Student: A methionine on a helix lies at the heart of this site on a type II toxin-antitoxin RelE/ParE family toxin.

The target is: MKVYLLPDFAKWAKKEKVTYKDLSKTADEVVNGLHDGDLGAGCYKKRIAIKGKGKRSGARTIVSYKIDNFVIYIYAYAKNDKSNLTPSEQTALKMYSKEVLMKLTAKDIEKLLSNDELIEVVL

The starting antibody Fv is: VH: EVQLVESGGGLVQPGGSLRLSCAASGFTFSDYYMHWVRQAPGKGLEWVAYIWSLDGSTYYADSVKGRFTISADTSKNTAYLQMNSLRAEDTAVYYCARGDLGFGGGYQYLAYWGQGTLVTVSS VL: DIQMTQSPSSLSASVGDRVTITCRASQSIRSSLAWYQQKPGKAPKLLIYSAVLLQSGVPSRFSGSRSGTDFTLTISSLQPEDFATYYCQQSDRYGRLTFGQGTKVEIK

The predicted pose of the binder on its target:
Amino acid sequence: MKVYLLPDFAKWAKKEKVTYKDLSKTADEVVNGLHDGDLGAGCYKKRIAIKGKGKRSGARTIVSYKIDNFVIYIYAYAKNDKSNLTPSEQTALKMYSKEVLMKLTAKDIEKLLSNDELIEVVL
Amino acid sequence: EVQLVESGGGLVQPGGSLRLSCAASGFTFSDYYMHWVRQAPGKGLEWVAYIWSLDGSTYYADSVKGRFTISADTSKNTAYLQMNSLRAEDTAVYYCARGDLGFGGGYQYLAYWGQGTLVTVSS
Amino acid sequence: DIQMTQSPSSLSASVGDRVTITCRASQSIRSSLAWYQQKPGKAPKLLIYSAVLLQSGVPSRFSGSRSGTDFTLTISSLQPEDFATYYCQQSDRYGRLTFGQGTKVEIK
């Protein structure tokens, strides 16, 4: 089972000092049914812990999970910056998972990796 | 199967009005952006407008803003383009197309097109 | 606004030739670019989306690539049915679309 990041998520993770170990662990939790909301179409909300627990208790991530294939981190937001996704944002993320990410073939993923449009989490 | 059928084209005088329809089938209408793209005789493609019926979002090309209005009737799975104050340069084949999301999220491409309807603006 | 500069405006080539068509974006659009083929009297047909992804049913002789803001459509071995006009199309973050001006490919 593979773990991938979209480039904007990878920038966020680097800025917030979220490690590949953290991302791999959080992805394993989603695979085992531990998440904070099912948006449908393989799209899940999942909280990830960030160092410095004080005023930053964590961040919400949005992932696309395809059984026996991948977890892709799409988006992250801090609770202080955004209280909830709007209905339109939830629908857009669900449709993105359904119509784009769930349809990716192994060849598509190879092309995206070689063009730096998708980033693999390797421990 | 996805199908898009345009109608309402014809001959109209400068300053006149015309309403185009795009009847859609084979998909959940409110999940997708619907676009109009036009092509003047012997010329390239020009994007005109889109609507997302779920939240009413619309955008227009500068060349038609203020003169054209895109709308949708979700109960009929139909998008409309109301064209007012028509000019000779509006003469074109008008295509409707379904906007599918690209890998980059928010980006769109047009895999499904209608056959087009001709609008001629002439004295 | 983002502007697309497509080149060349036309070209002639022989069956079997490698053909390249280029679009340049006026600013970064990442991989938000599609390529279309259009034959006279027909709606455009999608070839490539997200700069590099081949649409289902499109022959593998078609490929797309990106280097920075430069995008290339390549036909590795031109066939008689590839006589057509080709367009690139970008999408901005608001979903507005911009097409290149087109490249007419003529078979010698």

How do they meet?

Tutor: All structures and effects on binding here are computed, and however believable, none is measured. H: and L: mark the antibody's heavy and light chains, each numbered sequentially; target residues have no prefix. That methionine, M95, touches H:D31, H:Y32 and H:L101, while L:R30 and L:R66 form salt bridges with D8 and E117.

Student: The first step is H:L101Y with H:G104I, in CDR-H3. The leucine rests on M95 and Y96, and the glycine grazes Y96. What happens?

Tutor: The pair ranks higher and becomes the template, the design that later changes build on. H:Y101 keeps M95 and H:I104 brushes E117, which hardly explains the gain.

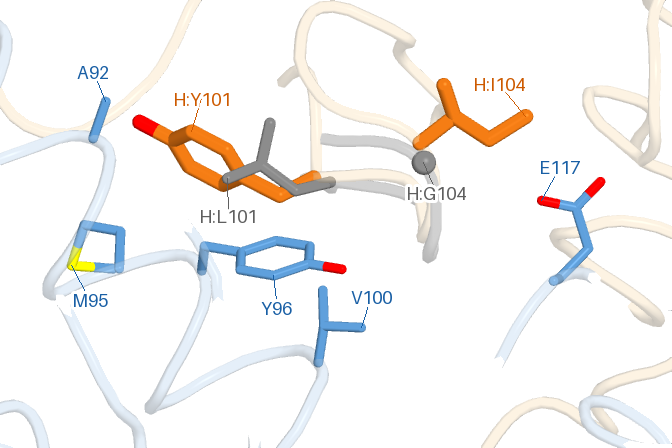
H:L101Y and H:G104I near M95, Y96 and E117, with old side chains gray, new ones orange and target residues blue. Each close-up shows one of several predicted models, with close polar atoms joined by dashes; the text follows the consensus of the predictions, so the two can differ.

Student: What about H:S57T with H:G102A? The CDR-H2 serine has no steady contact, and the glycine skims Y96 and V100.

Tutor: Predicted affinity rises, and both are kept. The contacts stay the same; perhaps alanine stiffens the loop, but either change could be responsible.

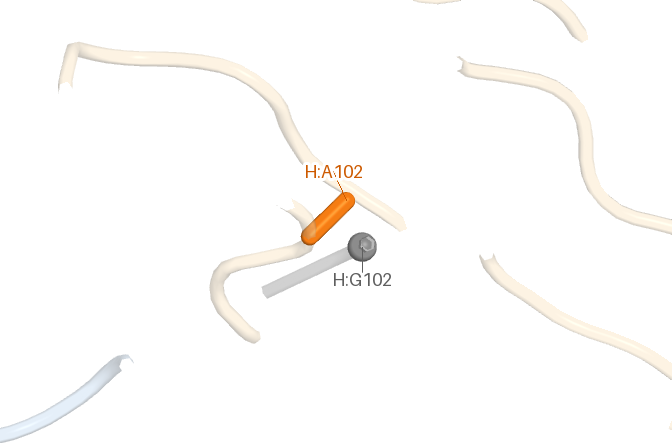
H:G102A, with no target residue close enough to draw.

Student: H:D100 sits near the like-charged E99, and H:G105 just reaches A92. How does H:D100G with H:G105L fare?

Tutor: It is predicted to bind worse, so the template stays. H:L105 meets Y96, but H:G100 holds nothing. Glycine may cost more in flexibility or packing than removing the repulsion saves.

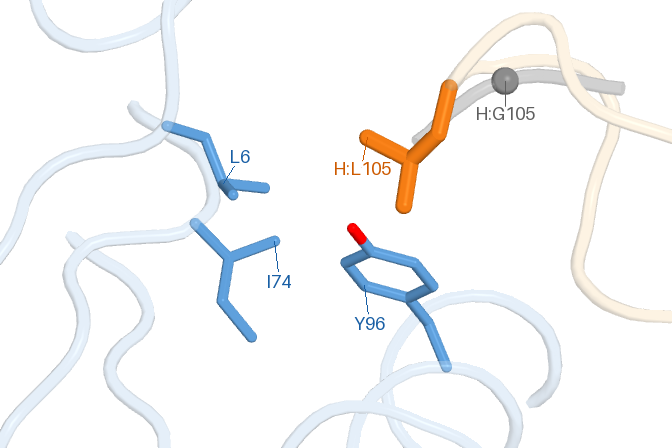
H:G105L near L6, I74 and Y96, with the old binder laid onto the new pose.

Student: And H:D100L with H:G105L, from those same residues?

Tutor: The calculation favors this pair, making it the template. H:L100 lies against M95 and E99, and H:L105 against L6 and Y96; H:F103 gains E89 while H:Y101 loses its packing. Only position 100 differs from the previous step, so leucine beats glycine there, probably by covering methionine and the carbon stem of glutamate.

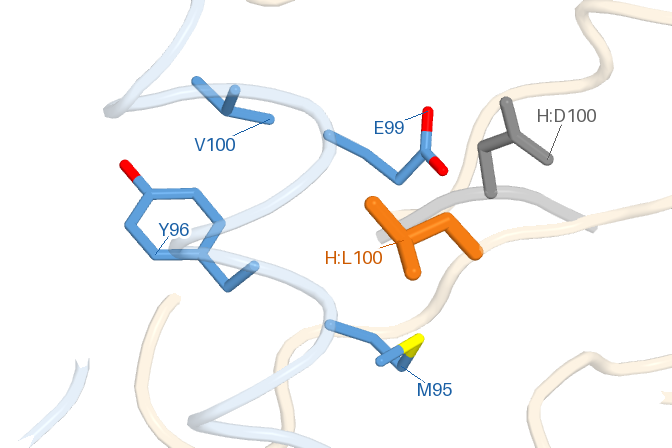
H:D100L beside M95, Y96, E99 and V100.

Student: Next come H:R98K and L:Y49P. The arginine grazes E99, and the framework tyrosine leans on V100.

Tutor: That ranks lower. Neither replacement holds the target. Losing the ring's cover of V100 may matter, and proline could also distort the backbone.

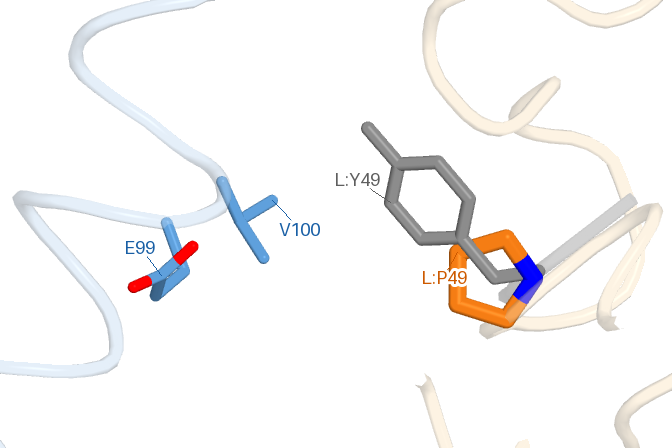
L:Y49P near E99 and V100.

Student: What of H:D31N, in CDR-H1 against M95, with H:R98F at the edge of E99?

Tutor: Predicted affinity falls. H:N31 retains M95, but H:F98 makes no lasting contact. Both steps replacing H:R98 lose ground, suggesting that it supports the loop's base, though neither isolates it.

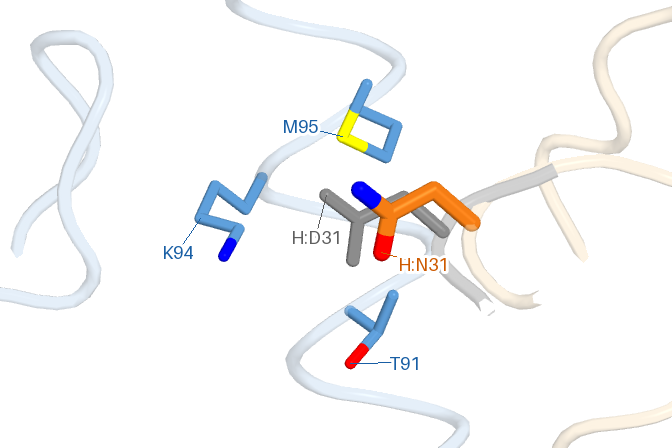
H:D31N beside T91, K94 and M95.

Student: H:Y109 touches V100, and L:L53 in CDR-L2 touches L104, D108 and L112. What follows from H:Y109P with L:L53G?

Tutor: They are predicted to weaken binding greatly. No reliable pose emerges, so new contacts are unknown. Stripping two side chains from a largely hydrophobic patch is a plausible cause.

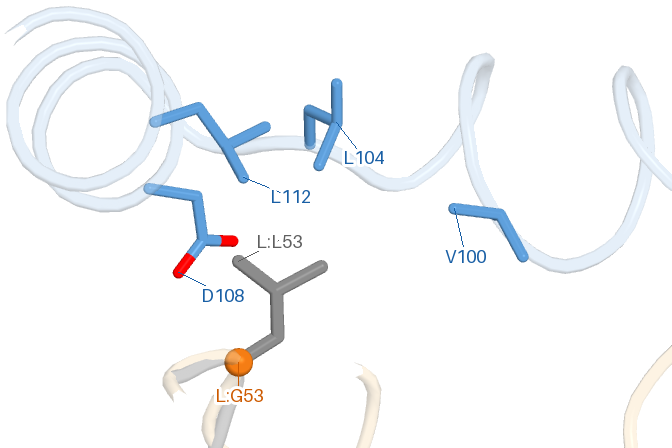
L:L53G laid onto the earlier pose, near V100, L104, D108 and L112.

Student: How about H:F103I with H:Q108R? The phenylalanine now lies against Y75 and E89, while the glutamine has no regular partner.

Tutor: The design ranks far lower, with a placement too uncertain to read. Isoleucine may be a poor substitute for a flat ring, or the added charge may upset the loop.

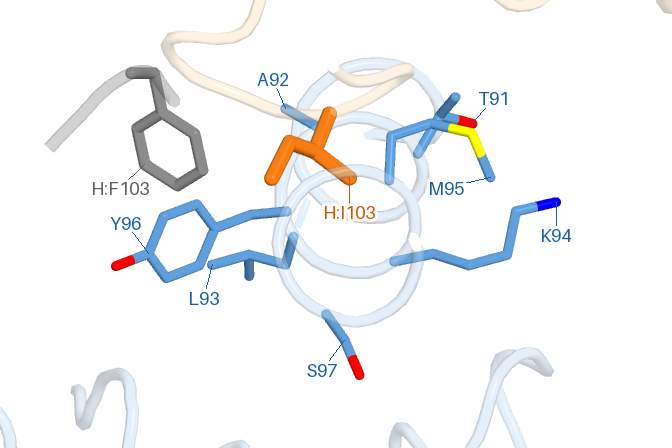
H:F103I laid onto the earlier pose, beside the target stretch from T91 to S97.

Student: H:A102G and H:I104G restore two glycines. Currently the alanine contacts Y96 and the isoleucine Y75.

Tutor: Predicted affinity is about level, and the template stands. The glycines make only glancing contacts, but H:F103 trades E89 for I74 and a backbone hydrogen bond to Y96, which may compensate.

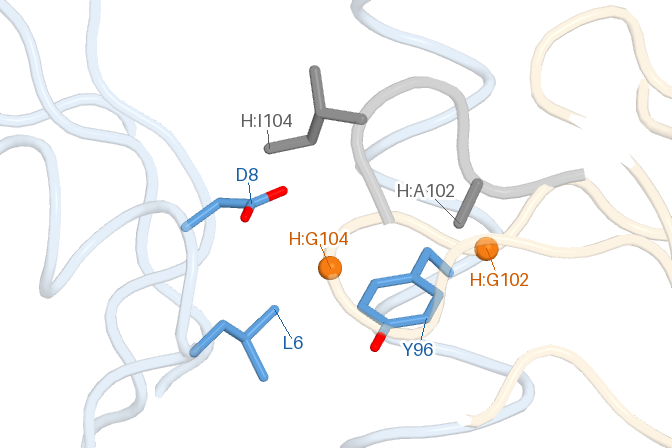
H:I104G and H:A102G near L6, D8 and Y96, with the old binder laid onto the new pose.

Student: What do H:D31W and H:Y32V do? Both old residues touch M95, and the tyrosine also contacts and hydrogen-bonds to E99.

Tutor: The calculation strongly disfavors them. H:W31 meets S88 instead, H:V32 loses its hold, and H:L54, H:D55 and H:L105 shed contacts. Releasing M95 and E99 seems to unsettle the neighboring loops too.

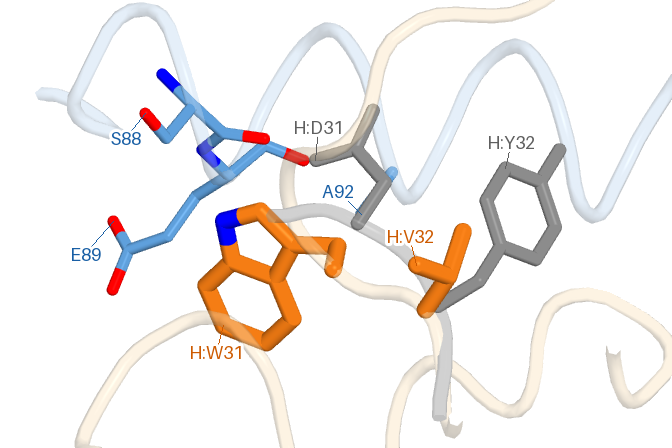
H:D31W and H:Y32V near S88, E89 and A92, with the old binder laid onto the new pose.

Student: H:Y107 brushes Y96, and H:Y109 rests on V100. What about H:Y107H with H:Y109F?

Tutor: The ranking hardly moves, and neither is kept. Both positions lose contact, but H:Y101 takes up M95, Y96 and V100, apparently covering for them.

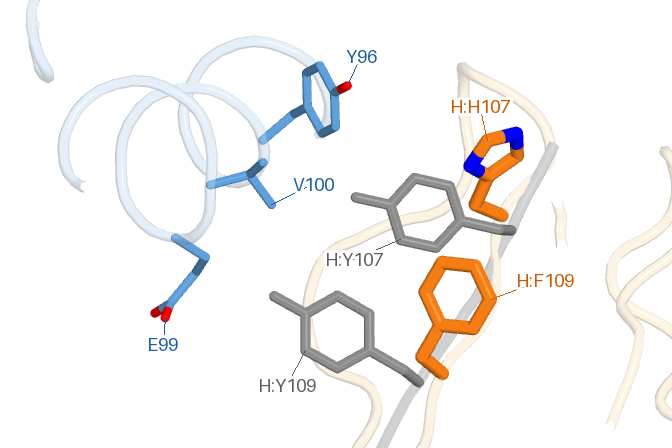
H:Y109F and H:Y107H near Y96, E99 and V100.

Student: And H:A102I with L:V52E? The alanine sits on Y96, and the valine lightly touches K111, L112 and N115.

Tutor: It is predicted to bind about equally well, leaving the template unchanged. H:I102 keeps Y96. L:E52 nestles against K111 and L112, with a backbone hydrogen bond to K111 and a hydrogen bond to N115. The cost of taking water away from glutamate may cancel those gains, and H:D55 also loses its packing against S88.

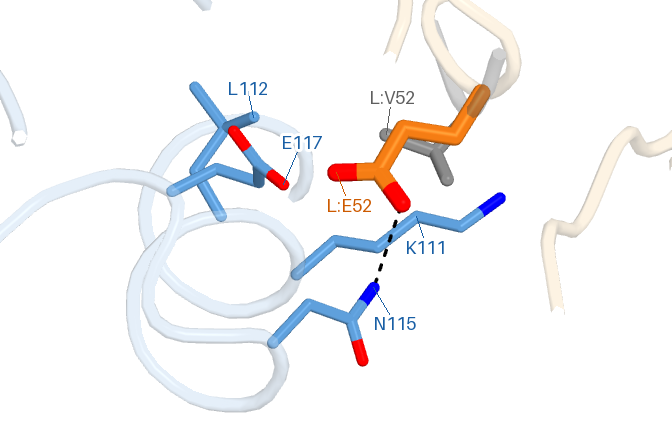
L:V52E beside K111, L112, N115 and E117.

Student: Consider H:F103Y with H:L105F. The phenylalanine contacts Y75 and E89, and the leucine L6 and Y96.

Tutor: The calculation has no real preference, so the template remains. H:Y103 has no stable contact, while H:F105 reaches Y75 and L93. One ring may be standing in for the other at Y75.

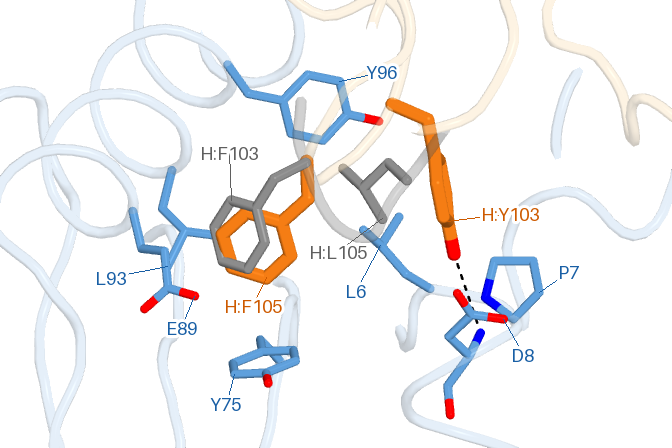
H:L105F and H:F103Y near Y75, E89, L93 and Y96, with the old binder laid onto the new pose.

Student: H:Y32 and H:L100 share M95 and E99. How do H:Y32W and H:L100I fare?

Tutor: They rank lower. Both still touch those residues, but the hydrogen bond from position 32 to E99 disappears. That loss is a likely reason, though isoleucine's branching could contribute.

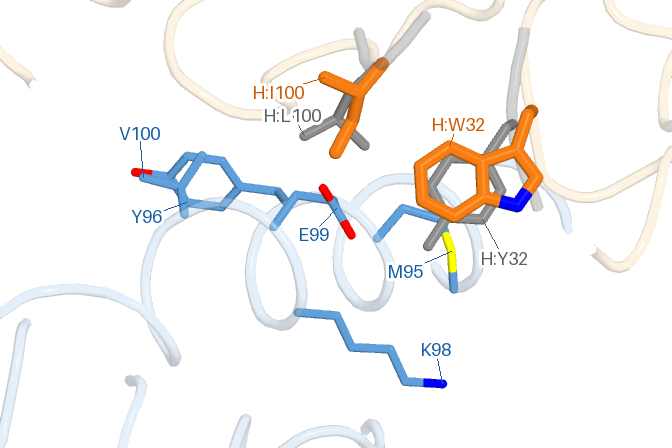
H:Y32W and H:L100I beside M95, K98 and E99.

Student: What about H:L100G, at M95 and E99, with H:F103L, at Y75 and E89?

Tutor: Predicted affinity falls sharply. Neither new residue engages the target steadily, and H:Y32 stops packing against E99. This fits the earlier preference for leucine over glycine at 100, although the missing ring may share the blame.

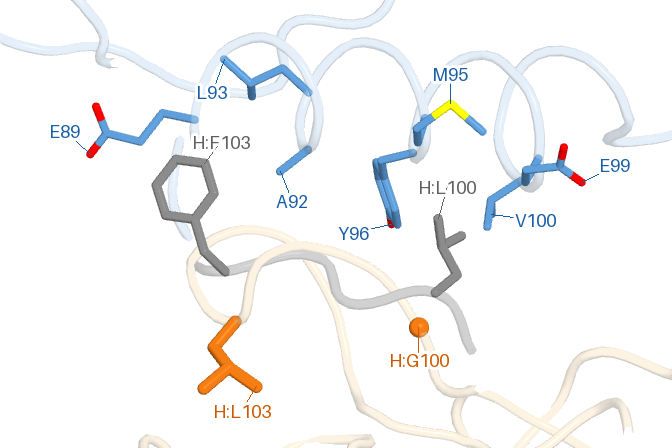
H:L100G and H:F103L near E89, M95, Y96 and E99.

Student: H:L54 lies against S88 and T91, and H:I104 against Y75. What comes of H:L54I with H:I104F?

Tutor: The pair is predicted to weaken binding. Yet H:I54 keeps both partners, and H:F104 spreads over I74, Y75, L93 and Y96. The contacts don't explain this result.

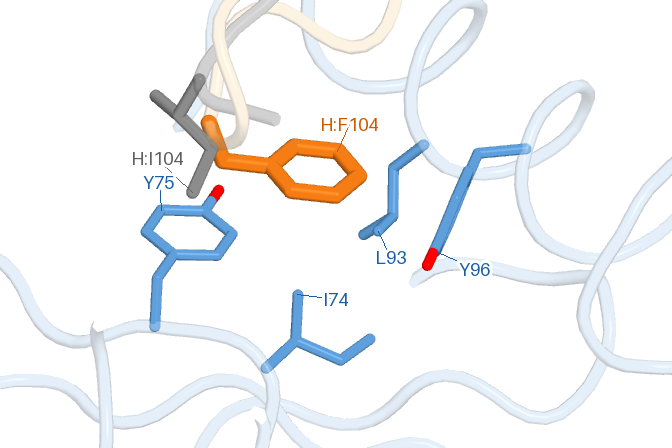
H:I104F among I74, Y75, L93 and Y96.

Student: Which design is best overall?

Tutor: The template from the fourth step, which ranks far higher than the start and has a confidently modelled interface. It carries H:S57T, H:D100L, H:L101Y, H:G102A, H:G104I and H:G105L.

Its sequence is: VH: EVQLVESGGGLVQPGGSLRLSCAASGFTFSDYYMHWVRQAPGKGLEWVAYIWSLDGTTYYADSVKGRFTISADTSKNTAYLQMNSLRAEDTAVYYCARGLYAFILGYQYLAYWGQGTLVTVSS VL: DIQMTQSPSSLSASVGDRVTITCRASQSIRSSLAWYQQKPGKAPKLLIYSAVLLQSGVPSRFSGSRSGTDFTLTISSLQPEDFATYYCQQSDRYGRLTFGQGTKVEIK

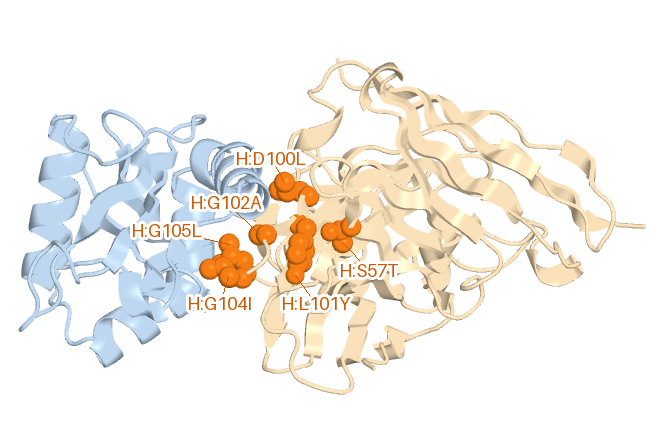
The whole final complex, target pale blue and binder pale orange, with side chains that differ from the start as orange spheres.

Student: So what does this target want from a binder?

Tutor: The predictions favor covering M95 and E99 with leucine at H:100 and a hydrogen-bonding tyrosine at H:32. They also favor hydrophobic CDR-H3 side chains against Y75 and Y96, probably with a ring at H:103, and L:Y49 and L:L53 over V100, L104 and L112. CDR-H2 contacts at S88 and T91 and the light-chain salt bridges complete the modelled interface, though their worth is not isolated.

Positions H:102, H:107 and L:52 appear tolerant, and extra contacts alone need not raise predicted affinity. The calculation argues most directly against glycine at H:100. Less certainly, because the changes come in pairs, it disfavors replacing H:Y32 or H:R98, an aliphatic residue at H:103, and proline or glycine in place of the side chains covering the patch from V100 to L112.